# Minibinder variants against a betaproteobacterial methylated-DNA--[protein]-cysteine S-methyltransferase

The binder covers a surface of this methyltransferase where an extended loop runs beside helices. The surface mixes acidic, neutral polar and hydrophobic side chains, and the 73-residue minibinder meets it with its second and third helices. All structures and outcomes here are computed predictions, untested by experiment.

Target sequence: MKYQAIISAPFGKLGIRCSDTDLLGIEFLPVKTKAQPPLGEMAKTICAELEAYLADAKHEIDLPFELDGTHHQCNVWQAMLDIPCGQTLTYGELAKQIGSSAQAVGQACGSNPIPVVIPCHRVVGKTGLGGFMRHAEGDSLDIKHWLLAHEGAL

Starting binder: HSFASPELEAAVREALATSRRLQARLPPGDVSRRHLAGWLRRIRAAETPFSLRRLVHILRWYLRVVERHLARQ

This is the structural model for those sequences.
């Protein structure tokens, strides 16, 4: 079993990976994916937090997590955690905050292991939404649009 | 923080103490040093136990990131 839970969202399914103590990964899955109840207390907690956010964008998700990444990736992810609900930064603006480039920031945003919780959807291009994660069967920008609209950022 | 449980207050103190120790080992101008210094201000400004717990979770993770970075040097 790869996931400790699979929950429904308006844009499809969310696959959740966790240890007994930490969130480790979130994946966007097709709507046809079979839902899976949480396996264990950490998974139950993660599901409750995600469902609360999906019901109310103002819900600030409060979860422990442990993520592997380069020092640069982790600095980008930390900077994204600082973007409030309802606001966005451009790739260039975030890059300026951490002494990086827009291109390097974009690559690190796409490598985010726990989207939604680390709000990579809040980083946008100067003239449009930009990218979002790896392409998920042509629907990735629809998910980004939904999350931003849900937060009142559009 | 008058609204925080003793456990949350202890977690805050531990995280801030670790942050100060790691900041002292980072070169001046290092971006991680700025991030860690900013966490003190955010934690002091937290108005709810929920916001404070969230900040402590993020800070604990980021402290491990900085610690691993320093260990490789």
């Amino acid at each position: 079993m790869k996931y400790q839970a699979i929950i429904s969202a308006p844009f499809g399914k969310l696959g959740i990976r966790c240890s007994d103590t930490d969130l480790l990964g979130i994946e966007f899955l097709p709507v046809k994916t079979k839902a899976q109840p949480p396996l264990g207390e950490m998974a139950k907690t993660i599901c409750a937090e995600l469902e609360a956010y999906l019901a109310d964008a103002k819900h600030e998700i409060d979860l422990p997590f442990e993520l592997d990444g380069t020092h640069h990736q982790c600095n980008v992810w930390q900077a994204m955690l600082d973007i409030p609900c309802g606001q966005t930064l451009t790739y260039g603006e975030l890059a300026k905050q951490i002494g990086s480039s827009a291109q390097a920031v974009g690559q690190a945003c796409g490598s985010n292991p726990i989207p939604v919780v680390i709000p990579c959807h809040r980083v946008v291009g100067k003239t449009g939404l930009g990218g979002f994660m790896r392409h998920a069967e042509g629907d990735s920008l629809d998910i980004k649009h939904w999350l931003l609209a849900h937060e009142g950022a559009l | 923080h008058s609204f925080a449980s003793p456990e949350l207050e202890a977690a805050v103190r531990e995280a801030l103490a670790t942050s100060r120790r790691l900041q002292a080992r980072l070169p001046p101008g290092d971006v991680s040093r700025r991030h860690l210094a900013g966490w003190l201000r955010r934690i002091r400004a937290a108005e709810t136990p929920f916001s404070l717990r969230r900040l402590v979770h993020i800070l604990r993770w980021y402290l491990r990131v900085v610690e691993r970075h320093l260990a490789r040097q």

Each mutant is made from the baseline, meaning the best design so far, and is compared with it. All mutations are in the binder.

1. S to D at position 32, in helix 2, gives a far better predicted binder. Serine hydrogen-bonds to target H71. Aspartate keeps that bond, packs against the histidine and adds a hydrogen bond to target N75, while binder H35 also gains a bond to N75. The carboxylate probably helps by bridging two polar side chains on one target helix. D32 joins the baseline.

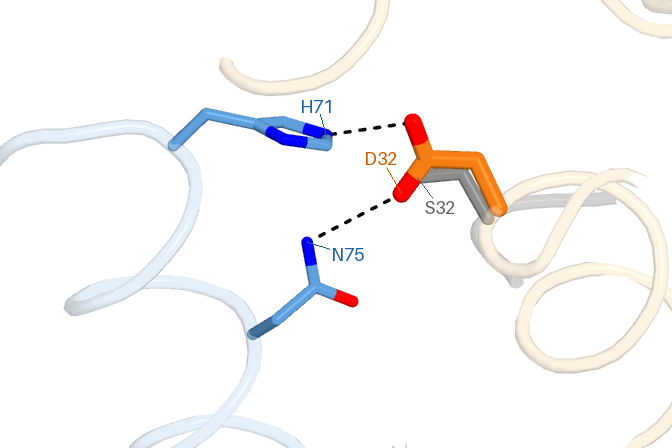
S to D at position 32 beside target H71 and N75, with the old side chain gray, the new one orange and target residues blue. Dashes in these pictures mark polar contacts in a single prediction; the text follows the consensus of the predictions, so the two can differ.

2. With Y to L at position 62, in helix 3, predicted affinity is much lower. Leucine still lies against target Q78 but has no hydroxyl to replace the tyrosine's hydrogen bond to target N75. Binder D32 and H35 lose their bonds to N75 too, suggesting that these polar contacts support one another.

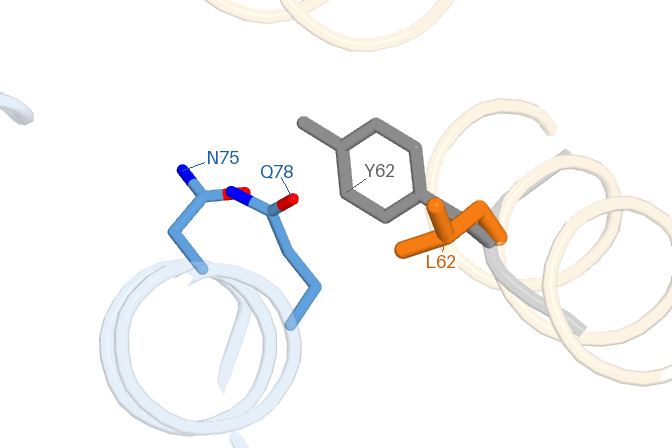
Y to L at position 62, with target N75 and Q78.

3. Y to E at position 62 sends computed binding sharply down. The mutant cannot be placed reliably on the target, so its contacts are unknown. A charged group may be a poor substitute for a ring that rests on target Q78 and holds a hydroxyl out to N75.

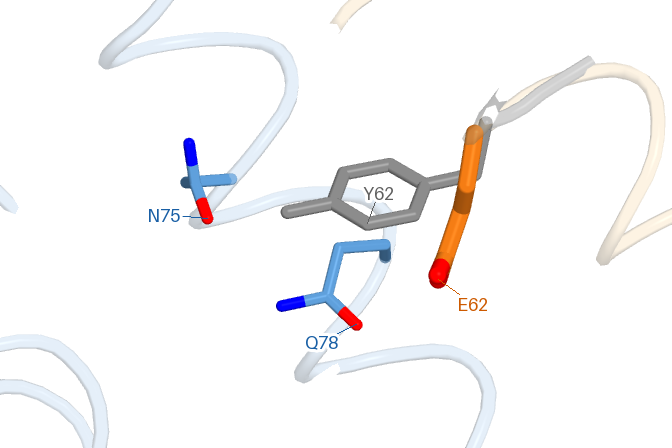
Y to E at position 62, laid onto the baseline pose near target N75 and Q78.

4. R to K at position 53, in helix 3, makes the modelled interaction much weaker. Arginine forms a salt bridge with target D62, which lysine hardly reaches. Since the charge is unchanged, the length and forked tip of arginine seem to be what suit this loop residue.

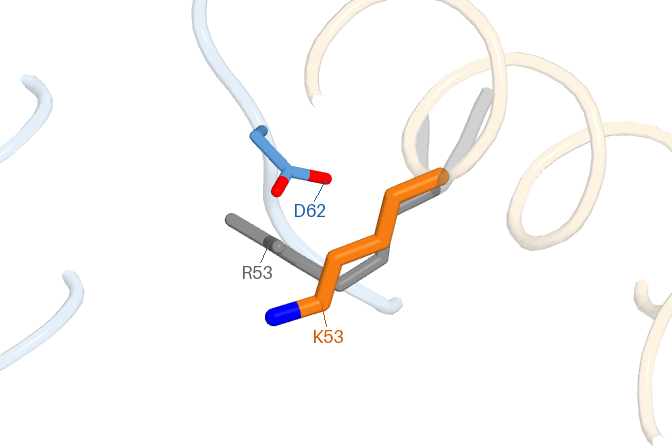
R to K at position 53, with target D62.

5. Y to N at position 62 yields a far poorer predicted binder. Asparagine stays against target Q78 and even hydrogen-bonds to it, but target N75 loses its bonds to binder positions 62, 32 and 35. A short polar side chain apparently cannot stand in for the reach and bulk of tyrosine.

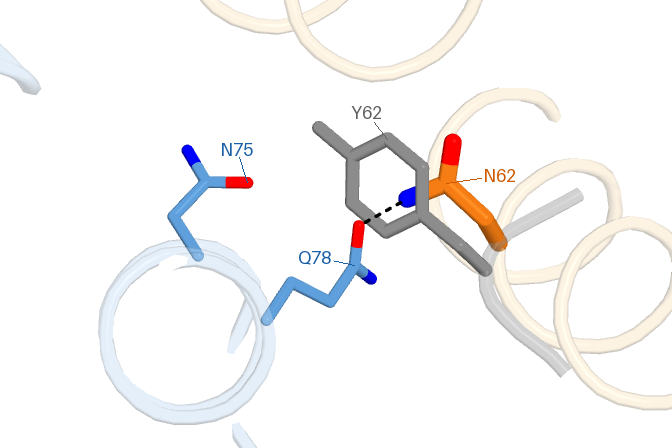
Y to N at position 62, with target N75 and Q78.

6. H to Q at position 57, in helix 3, is predicted to destabilize the complex greatly. Histidine hydrogen-bonds to target D62 and lies along the loop from D62 through L63 to P64. Glutamine retains only the P64 contact. The flat ring probably fits this stretch in a way that a flexible amide does not.

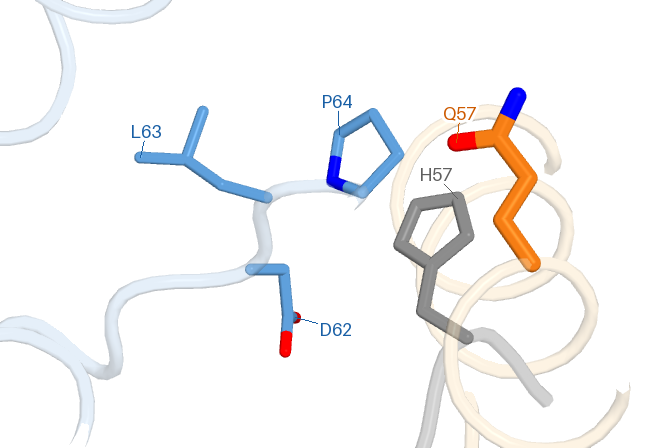
H to Q at position 57, with target D62, L63 and P64.

7. After H to R at position 35, in helix 2, computed binding falls steeply. Arginine keeps a hydrogen bond to target N75 and contact with Q78, but gives up the bond to Q78 and the packing against I98. Nearby binder W39 also loses its hold on target Q78, L81 and D82, so the longer side chain may be disturbing its neighbour.

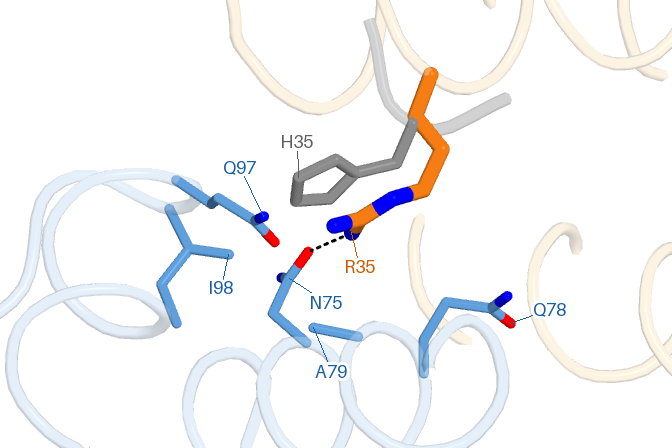
H to R at position 35, with target N75, Q78, A79, Q97 and I98.

8. R to E at position 42, in helix 2, leaves predicted affinity about the same. A salt bridge with target D82 gives way to two negative charges close together, which would ordinarily be unfavourable. The contacts do not explain this tolerance, though water may screen the pair. The baseline keeps R42.

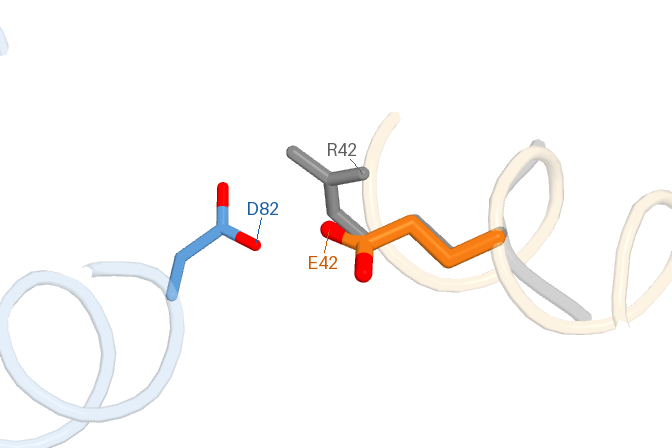
R to E at position 42, with target D82.

9. I to Y at position 58, in helix 3, greatly weakens the modelled interaction. Isoleucine touches two hydrophobic target residues, F65 and L81, while tyrosine touches only F65. Binder H35 also loses contacts with target N75, Q78 and I98. The rigid, polar-tipped ring is probably a poor fit for this nonpolar space.

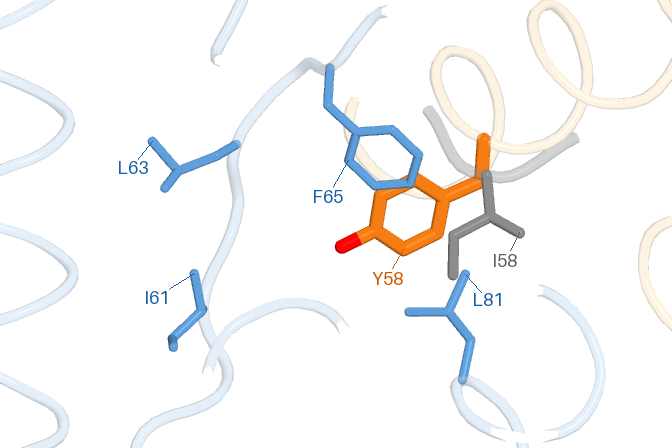
I to Y at position 58, with target I61, L63, F65 and L81.

10. For Y to T at position 62, predicted affinity is far lower. Like asparagine, threonine touches and hydrogen-bonds to target Q78, while the bonds to target N75 from binder positions 62, 32 and 35 disappear. Contact with Q78 alone appears insufficient, whether the replacement is polar or hydrophobic.

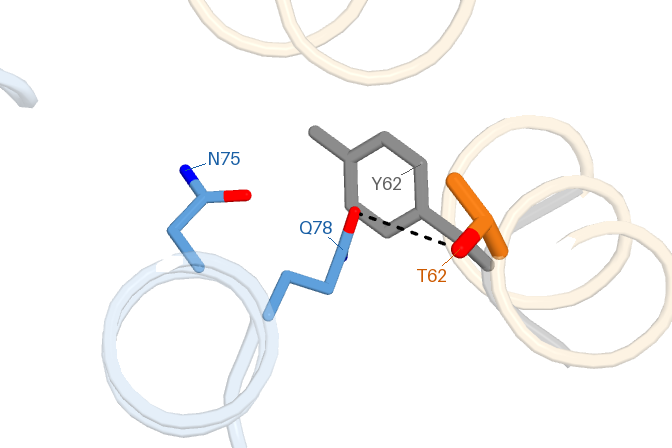
Y to T at position 62, with target N75 and Q78.

11. R to N at position 64, in helix 3, produces a much poorer predicted binder. The salt bridge with target E66 is gone, and the short, neutral asparagine only grazes that residue. Binder D32 also loses its bond to target N75. This acidic loop position likely calls for a long, positively charged partner.

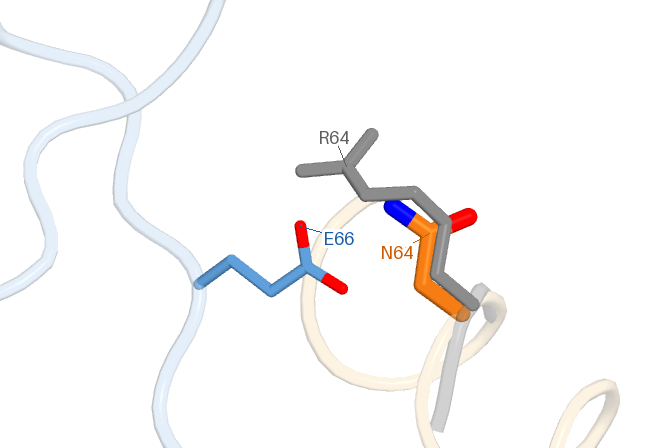
R to N at position 64 near target E66, with the old binder laid onto the new pose.

12. D to L at position 32 lowers computed binding. Leucine cannot make the aspartate's hydrogen bonds to target H71 and N75 and finds no lasting contact of its own, and the binder sits differently on the target. Polar bonding here, which serine supplies in part and aspartate more fully, may help to position helix 2.

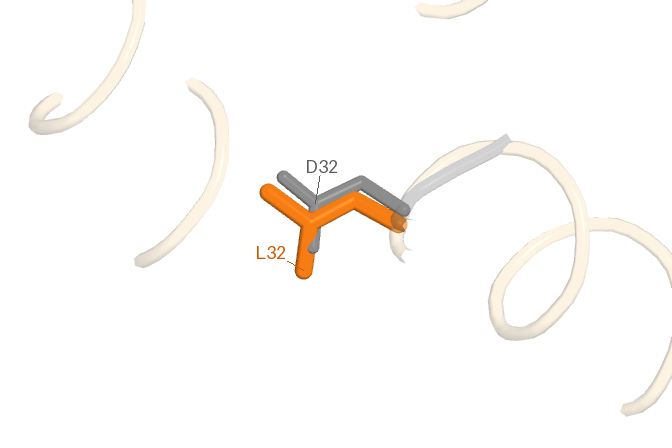
D to L at position 32, with the old binder laid onto the new pose and no target residue close enough to draw.

13. W to L at position 39, in helix 2, is predicted to stabilize the complex. Tryptophan hydrogen-bonds to target Q78 and touches L81 and D82, whereas leucine simply rests against Q78. Binder V31 gains contact with target N75, but binder H35 loses hydrogen bonds to N75 and Q78 and its contact with I98. These changes do not readily explain the gain; perhaps the smaller side chain lets the helix settle more comfortably. L39 is carried forward with D32.

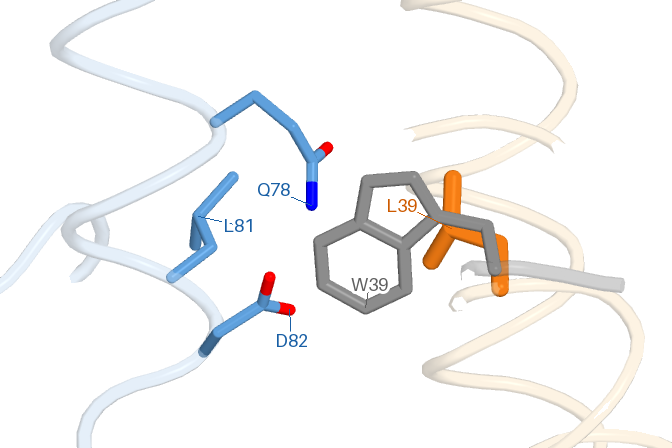
W to L at position 39, with target Q78, L81 and D82.

14. With R to V at position 54, in helix 3, the modelled interaction gets far weaker. In the baseline, arginine hydrogen-bonds to the backbone of target L81. No dependable arrangement emerges for the mutant, but a valine side chain cannot make that bond, and its branching close to the backbone may also suit the helix poorly.

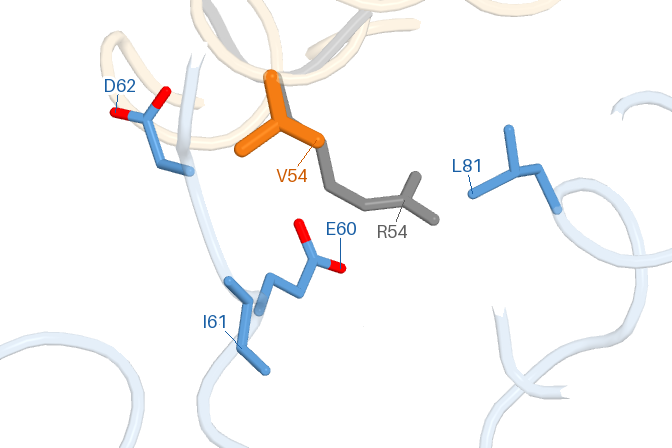
R to V at position 54, laid onto the baseline pose near target E60, I61, D62 and L81.

15. V to W at position 65, in helix 3, makes predicted affinity much lower. Valine sits against target C74, and the mutant's placement is too uncertain to assign contacts. A plausible reading is that the large indole crowds a spot suited to a compact side chain.

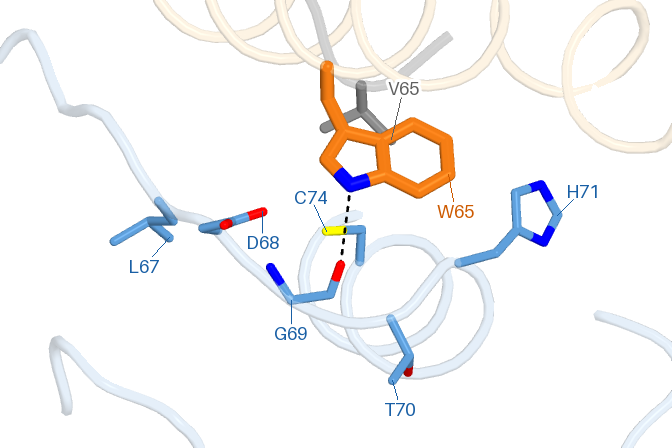
V to W at position 65, laid onto the baseline pose near target L67 through H71 and C74.

16. F to R at position 50, in helix 3, raises computed binding. Phenylalanine only brushes target D62. Arginine forms a salt bridge with target E49, hydrogen-bonds to H59 and the backbone of E60, and lies against H59, E60 and D62. A long, positive side chain appears to match this acidic patch better than a nonpolar ring. R50 enters the baseline alongside D32 and L39.

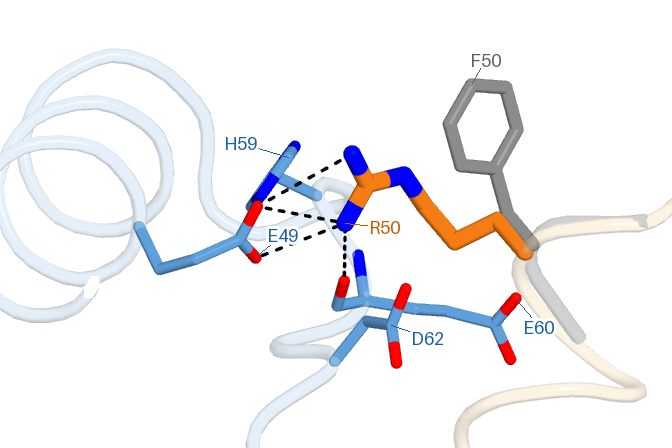
F to R at position 50, with target E49, H59, E60 and D62.

17. I to M at position 58 leaves the modelled interaction essentially unchanged. Methionine touches target F65 and L81 just as isoleucine does. Set beside the tyrosine mutant, this suggests that the site accepts a medium-sized hydrophobic side chain able to meet both. I58 stays in the baseline.

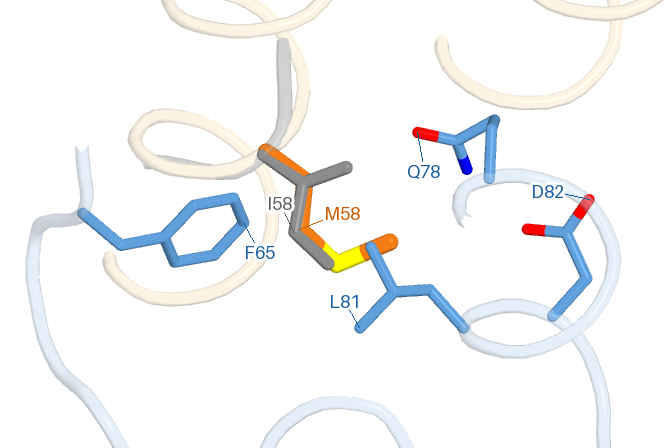
I to M at position 58, with target F65, Q78, L81 and D82.

18. V to W at position 65, now on the baseline containing R50, is again predicted to destabilize the complex severely. Tryptophan keeps contact with target C74, reaches H71 and hydrogen-bonds to the backbone of G69. However, binder V31 loses contact with target N75 and I98, and binder D32 loses its bond to N75. The extra bulk seems to gain local contacts at the expense of helix 2, and V65 is retained.

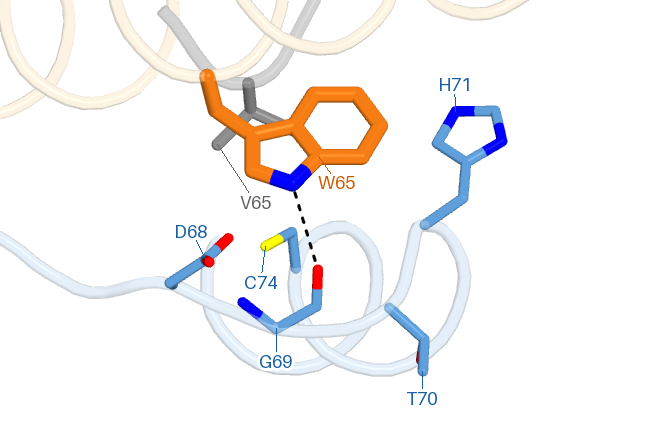
V to W at position 65, with target D68, G69, T70, H71 and C74.

The best design overall is mutant 16, which combines S to D at position 32, W to L at position 39 and F to R at position 50. It is a far better predicted binder than the starting design, and its interface is modelled with confidence.

Its sequence: HSFASPELEAAVREALATSRRLQARLPPGDVDRRHLAGLLRRIRAAETPRSLRRLVHILRWYLRVVERHLARQ

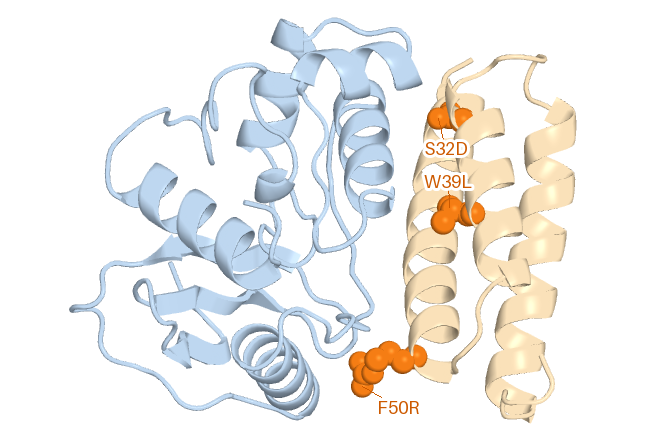
The whole final complex, with the target pale blue, the binder pale orange and side chains that differ from the start as orange spheres.

The predictions favor a binder with a hydrophobic centre flanked by well-placed polar groups. In the centre, binder I58, W61 and V65 together cover target F65, L67, C74, W77 and L81. Position 58 does equally well with isoleucine or methionine, and position 65 prefers compact valine to tryptophan. W61 makes broad contact, although no mutant tests it.

Along the target's acidic loop, the predictions favor binder arginines at position 50 for target E49 and E60, at 53 for target D62 and at 64 for target E66, with a histidine ring at 57. Arginine is also preferred at 54, where it reaches the backbone of target L81. Facing target H71, N75 and Q78, the preferred binder residues are aspartate at 32, histidine at 35, leucine at 39 and tyrosine at 62. The charge at binder position 42 seems to matter little.

The changes to avoid, by these predictions, are large aromatics at 58 and 65, smaller substitutes for tyrosine at 62, shorter side chains at 53, 54 and 64, flexible replacements for the histidines at 35 and 57, and a nonpolar residue at 32.